Engineer: The target is an SMI1/KNR4 family protein from Aeromonas: MDFAAFKQLVENVKDDHPIWFGVESDDTPNEAAIAEAEGKLGAKLPADYKDFIFEYGGGYFALANVFSLGKQSDWNLIDLNYKYDAIRNGHILVSENGLGDFYGFKVVNGVCEPKIYFYDHEIEAWQESPHNNLFNYLKRFALSN

The starting minibinder is: MSLEEEFRSFADNLPDELTESARKLLDEIFEKIRKGEIDSEEAVSLFFELFEERRAQAKKQRREER

The predicted pose of the binder on its target:
Amino acid sequence: MDFAAFKQLVENVKDDHPIWFGVESDDTPNEAAIAEAEGKLGAKLPADYKDFIFEYGGGYFALANVFSLGKQSDWNLIDLNYKYDAIRNGHILVSENGLGDFYGFKVVNGVCEPKIYFYDHEIEAWQESPHNNLFNYLKRFALSN
Amino acid sequence: MSLEEEFRSFADNLPDELTESARKLLDEIFEKIRKGEIDSEEAVSLFFELFEERRAQAKKQRREER
């Protein structure tokens, strides 16, 4: 799904399920914060991630989370990718379920692919997921139950 | 006992894997109370609905992705 369709879905879900948005997302970042994250992580972040974070901030997002660029955030992208560096194996972590599993972007030649991969903590391995981009992931696990 | 103390006690008595997520959510909810955005009754409703829905989503992720 593209960003325009995603934004419309978010507005519809806010109307239908206002409680899912009852806690604040992080503040939106500026371009300097994006450039810093890309420099520290050694990869270009996907356009879908940038579109999302500039509009919605990240952190908590409805029923899920998206790692953000909030410097004091519990969901800080840089901090969490450093904390869990041992599991990254060529990925940048972007969301978690709190049970030890992660979602991430695969890095190919210094550039994140838009697809979402799943890290299963029980088998300690990355696998493909059906989520072709961040918006499809959030549609399934943030914006529906 | 204050509402915050009751919720912190609830979070501390959860299984270890759930305690941190409950504490993070409580931090956000009590920030909203301090700002006057919600009252105590709204805070109770918000916490339990979000906590249970997000826990259910985490279990669903494991079931569907595996």

Where does it sit?

Analyst: Binder helix 2 lies against the target's V23, Y60 and D74. Helix 3 runs from target I19 and W20, past L63 and F141, toward the acidic D101, D120 and E122. All structures and outcomes here are model predictions, untested by experiment.

Engineer: The first round swaps E to R at position 28, K to N at position 35 and F to Y at position 47. What happens?

Analyst: Predicted affinity rises, and this becomes the current lead. Binder R28 still rests against target V23 and Y60 and adds a salt bridge to D74. The other swaps make no steady contact, so charge pairing is a plausible cause, though it isn't isolated.

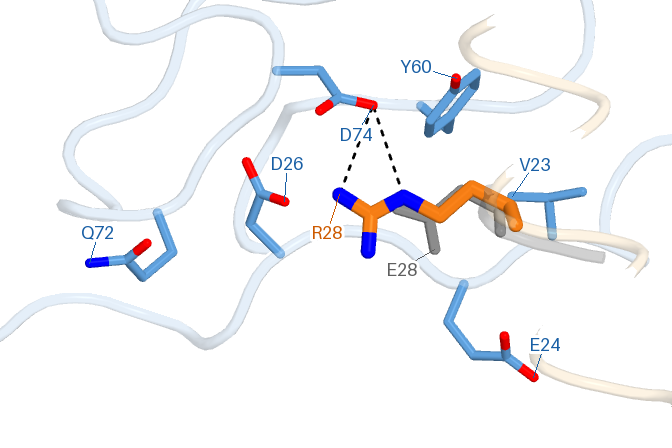
E to R at position 28 near target V23, Y60 and D74, with the old side chain gray, the new orange and target residues blue. Dashes in these pictures mark polar contacts in a single prediction; the description keeps to bonds found in a majority of the models.

Engineer: And A to S at position 58?

Analyst: It ranks better and is carried forward. Serine keeps alanine's contact with target L99 and hydrogen-bonds to the N97 backbone, suggesting a small polar group suits this spot.

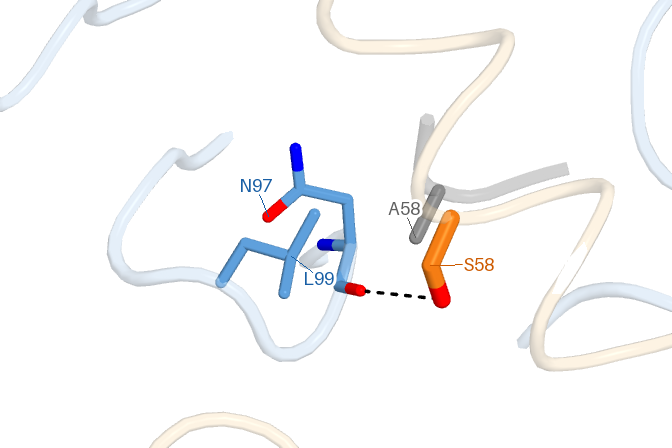
A to S at position 58, beside target N97 and L99.

Engineer: What about E to D at position 49?

Analyst: Predicted affinity falls sharply. The shorter side chain leaves target I19 for L63 and a hydrogen bond to W20. Binder K24 and L25 also lose their backbone hydrogen bonds to target Y60, which may be the greater cost.

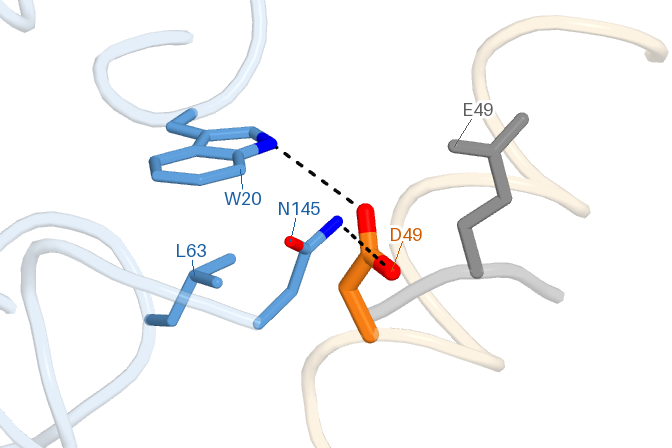
E to D at position 49 near target W20 and L63, with the old binder overlaid on the new pose.

Engineer: How does K to F at position 24 fare?

Analyst: It underperforms in silico. The ring touches target D74 and W75 but cannot make lysine's hydrogen bond to the D74 backbone. A positive side chain probably suits that acidic neighborhood better.

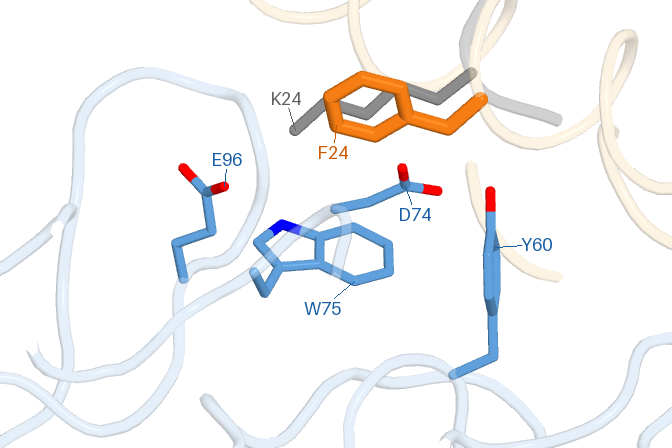
K to F at position 24, near target Y60, D74 and W75.

Engineer: Suppose we pair S to A at position 21 with R to F at position 66?

Analyst: The pair ranks worse. Binder A21 meets target W75, while F66 gives up the salt bridge to target D120 and settles against F118, Q127, S129 and P130. The added packing apparently doesn't compensate, though either swap could be responsible.

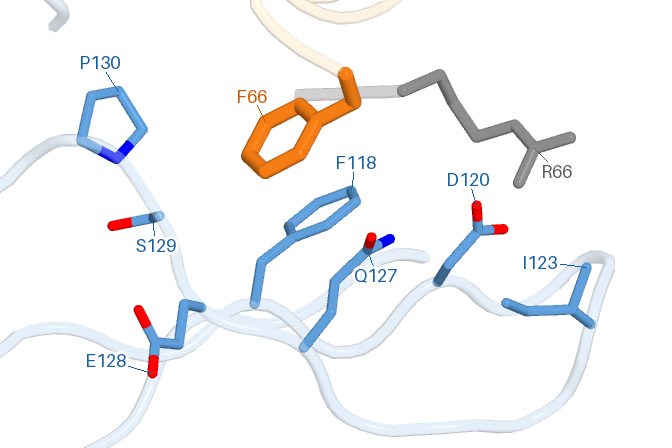
R to F at position 66, near target F118, D120 and P130.

Engineer: What about E to D at position 53 with R to E at position 66?

Analyst: That is computed to be strongly unfavorable, and the pose shifts. Binder D53 loses the contact with target L63 and the hydrogen bond to N145. Binder E66 has no steady partner, plausibly because target D120 repels it.

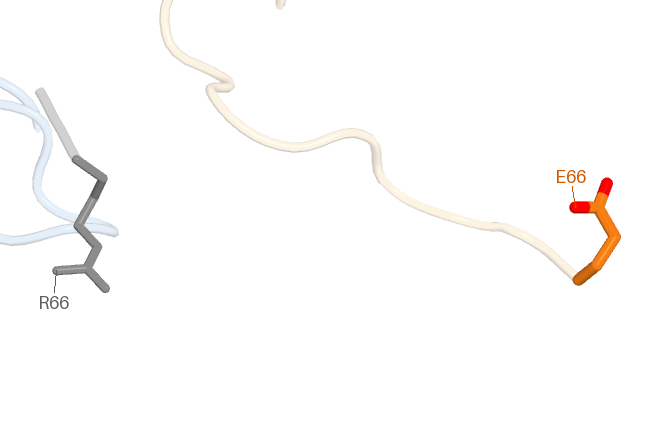
R to E at position 66, with the old binder overlaid on the new pose and no target residue near enough to draw.

Engineer: And E to D at position 53 with E to A at position 64?

Analyst: Predicted affinity falls. Binder D53 trades target L63 and N145 for a hydrogen bond to W20. Binder A64 still touches target F141 but loses the salt bridge to R140. Either loss could matter.

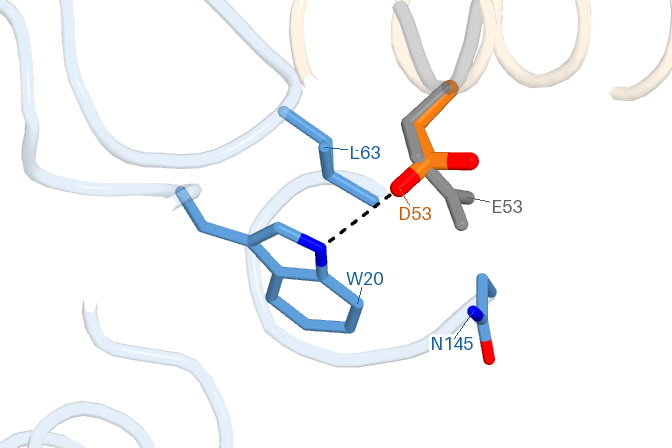
E to D at position 53, near target W20, L63 and N145.

Engineer: This round has L to T at position 25, R to P at position 28 and E to Q at position 65. The result?

Analyst: It ranks far worse, with no reliable placement on the target. In the current lead, binder L25 and R28 cover target V23, and binder E65 hydrogen-bonds to target Y103 and H131. Proline may disrupt helix 2, but the swaps can't be separated.

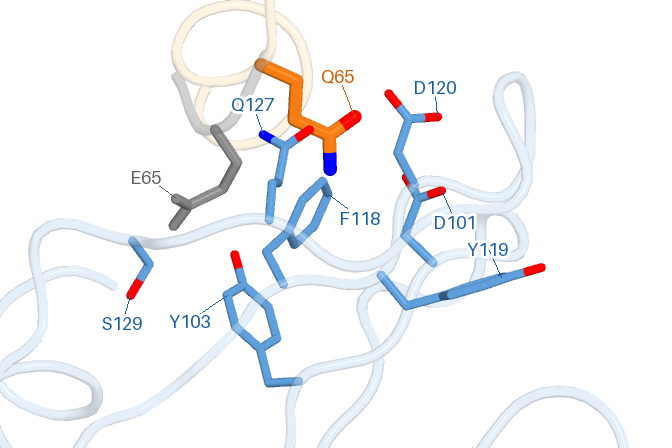
E to Q at position 65 near target Y103, F118 and Q127, with the variant overlaid on the earlier pose.

Engineer: How about R to V at position 54 with Q to K at position 61?

Analyst: Together they are predicted to be very harmful. Binder V54 keeps target L63 but loses Y60 and the hydrogen bonds to the A62 and A64 backbone. Binder K61 abandons glutamine's hydrogen bonds to target Y103 and Y137 and approaches the like-charged R140, a likely penalty.

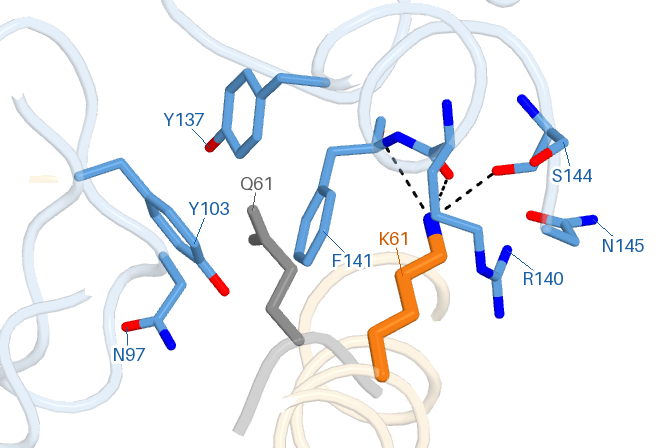
Q to K at position 61, near target Y103, Y137 and R140.

Engineer: And R to V at position 62 alone?

Analyst: Predicted affinity drops steeply. Arginine lies against target L99 and forms salt bridges with D101 and E122. Valine, short and uncharged, only grazes the area, so reach and charge both seem important.

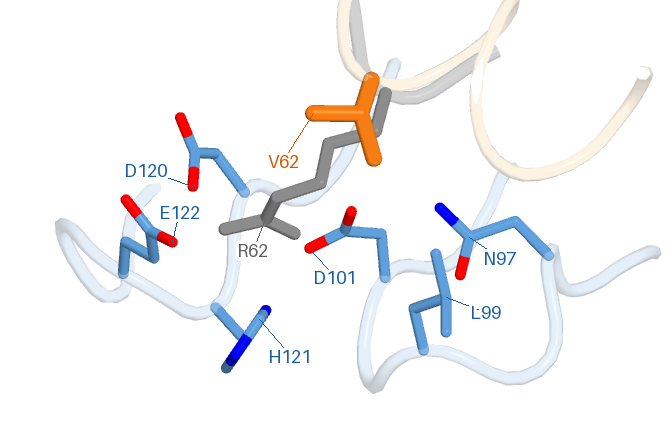
R to V at position 62, near target L99, D101 and E122.

Engineer: What comes of E to D at position 17 with L to A at position 50?

Analyst: The design underperforms badly in silico. Binder position 17 loses target L99, and position 50 loses W20 and V23. Uncovering that hydrophobic patch is a plausible cost, though both side chains shrink at once.

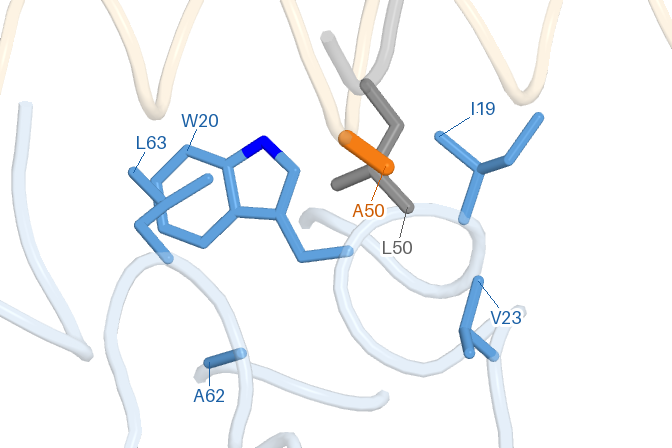
L to A at position 50, near target I19, W20 and V23.

Engineer: What about T to S at position 19 with R to V at position 54?

Analyst: This ranks better and becomes the current lead. Binder S19 nestles against target G98 and L99, where threonine made no steady contact, and binder E20 gains a backbone hydrogen bond to G98. Binder V54 rests on target L63. Valine is evidently tolerated here, which casts suspicion on K61 in the earlier pairing.

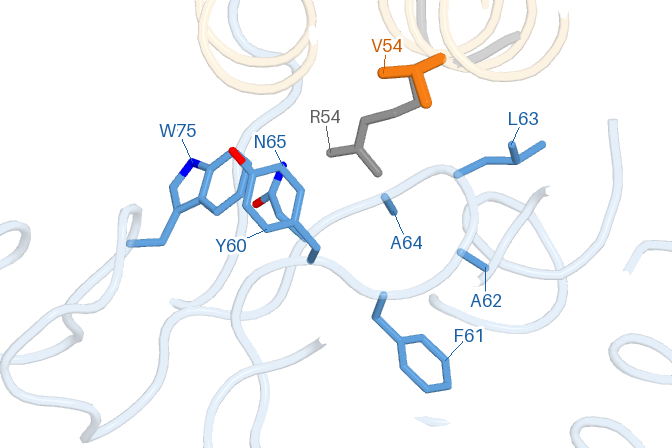
R to V at position 54, near target Y60, A62 and L63.

Engineer: And E to Y at position 65?

Analyst: It is computed to be highly unfavorable. Tyrosine touches more of the target, adding S129, P130 and F141, but loses the hydrogen bond to Y103. Binder R66 also loses its salt bridges to target D101 and D120, so the ring may be displacing the binder's tail.

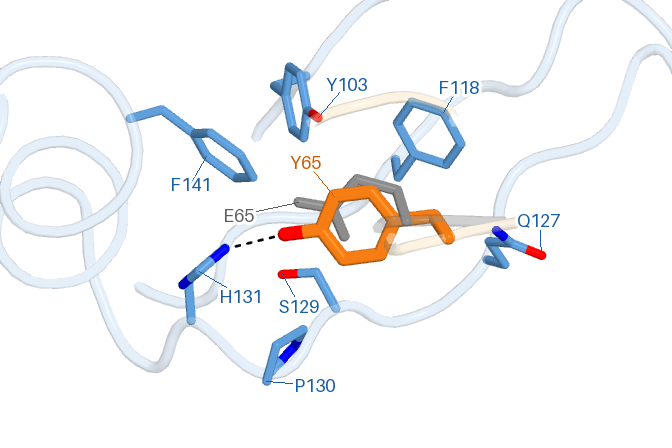
E to Y at position 65, near target Y103, F118 and H131.

Engineer: Take S to A at position 45, V to R at position 54 and Q to M at position 57. What then?

Analyst: Predicted affinity falls a long way. Binder A45 just brushes target I19, and R54 regains its backbone partners. Binder M57 cannot make glutamine's hydrogen bonds to the target's F141 and S144 backbone, and binder S19 and E20 let go of target G98.

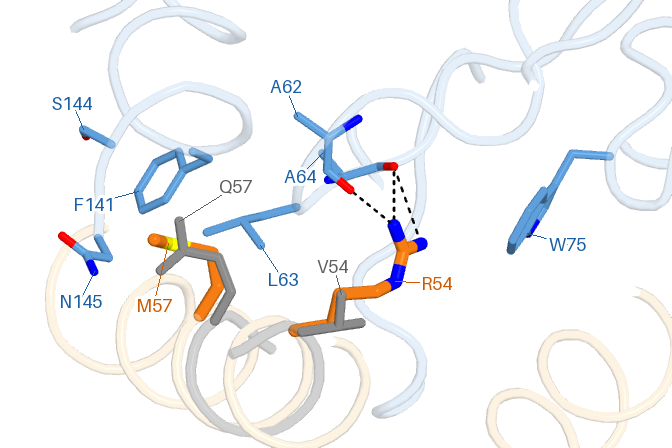
Q to M at position 57 and V to R at position 54, near target L63, F141 and S144.

Engineer: And just V to R at position 54 with Q to M at position 57?

Analyst: It also ranks far worse. The same hydrogen bonds and target G98 contacts disappear, so the drop doesn't require the swap at position 45.

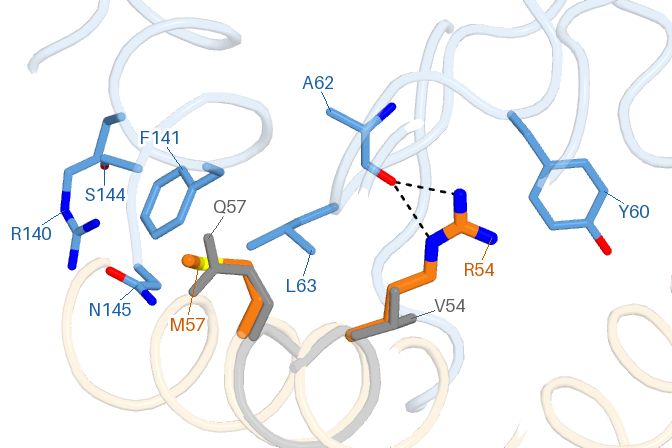
Q to M at position 57 and V to R at position 54, near target Y60, L63 and F141.

Engineer: What does V to R at position 54 do alone?

Analyst: It is predicted to be harmful, though less so, implying that M57 carries its own cost. Arginine adds target Y60 and bonds to the A62 and A64 backbone, yet binder S19, E20 and K24 lose contacts with target L99, G98 and W75, respectively. Valine may leave those residues room to settle.

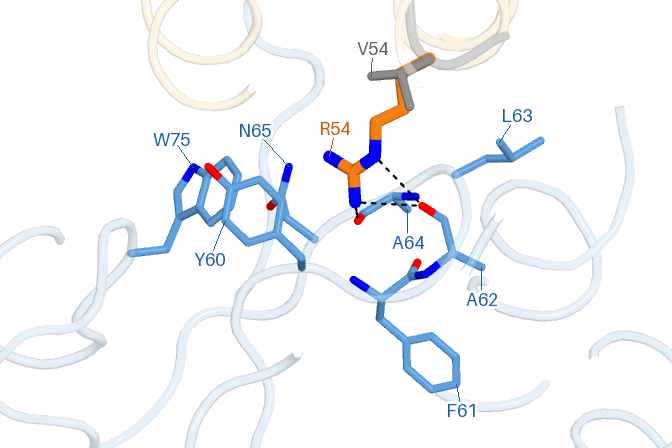
V to R at position 54, near target Y60, A62, L63 and A64.

Engineer: Which design comes out on top?

Analyst: The current lead, carrying S19, R28, N35, Y47, V54 and S58, ranks far better than the start and has a confidently predicted interface: MSLEEEFRSFADNLPDELSESARKLLDRIFEKIRNGEIDSEEAVSLYFELFEEVRAQSKKQRREER

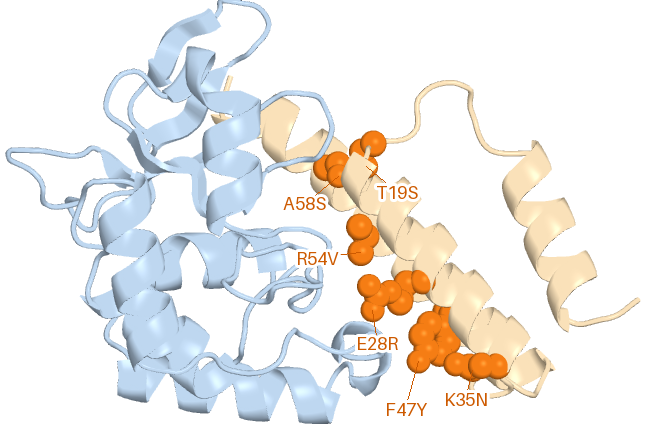
The final complex, with the target pale blue, the binder pale orange and the changed side chains as orange spheres.

Engineer: So what does this target want from a binder?

Analyst: The predictions favor positive binder side chains at 24 and 28 near target D74, and at 62 and 66 facing target D101, D120 and E122. They favor binder Q57, Q61 and E65 for hydrogen bonds to the target's F141 and S144 backbone, Y103, Y137 and H131, and binder S58 for the target's N97 backbone. Binder L50 covers target I19 and W20, while compact V54 on target L63 works alongside binder S19 at target G98 and L99.

The models argue against shortening binder E49, and less conclusively E53 or E64. They also disfavor aromatic rings at binder positions 24 and 65, and probably lysine at 61. Extra contacts here often fail to repay a lost hydrogen bond or salt bridge.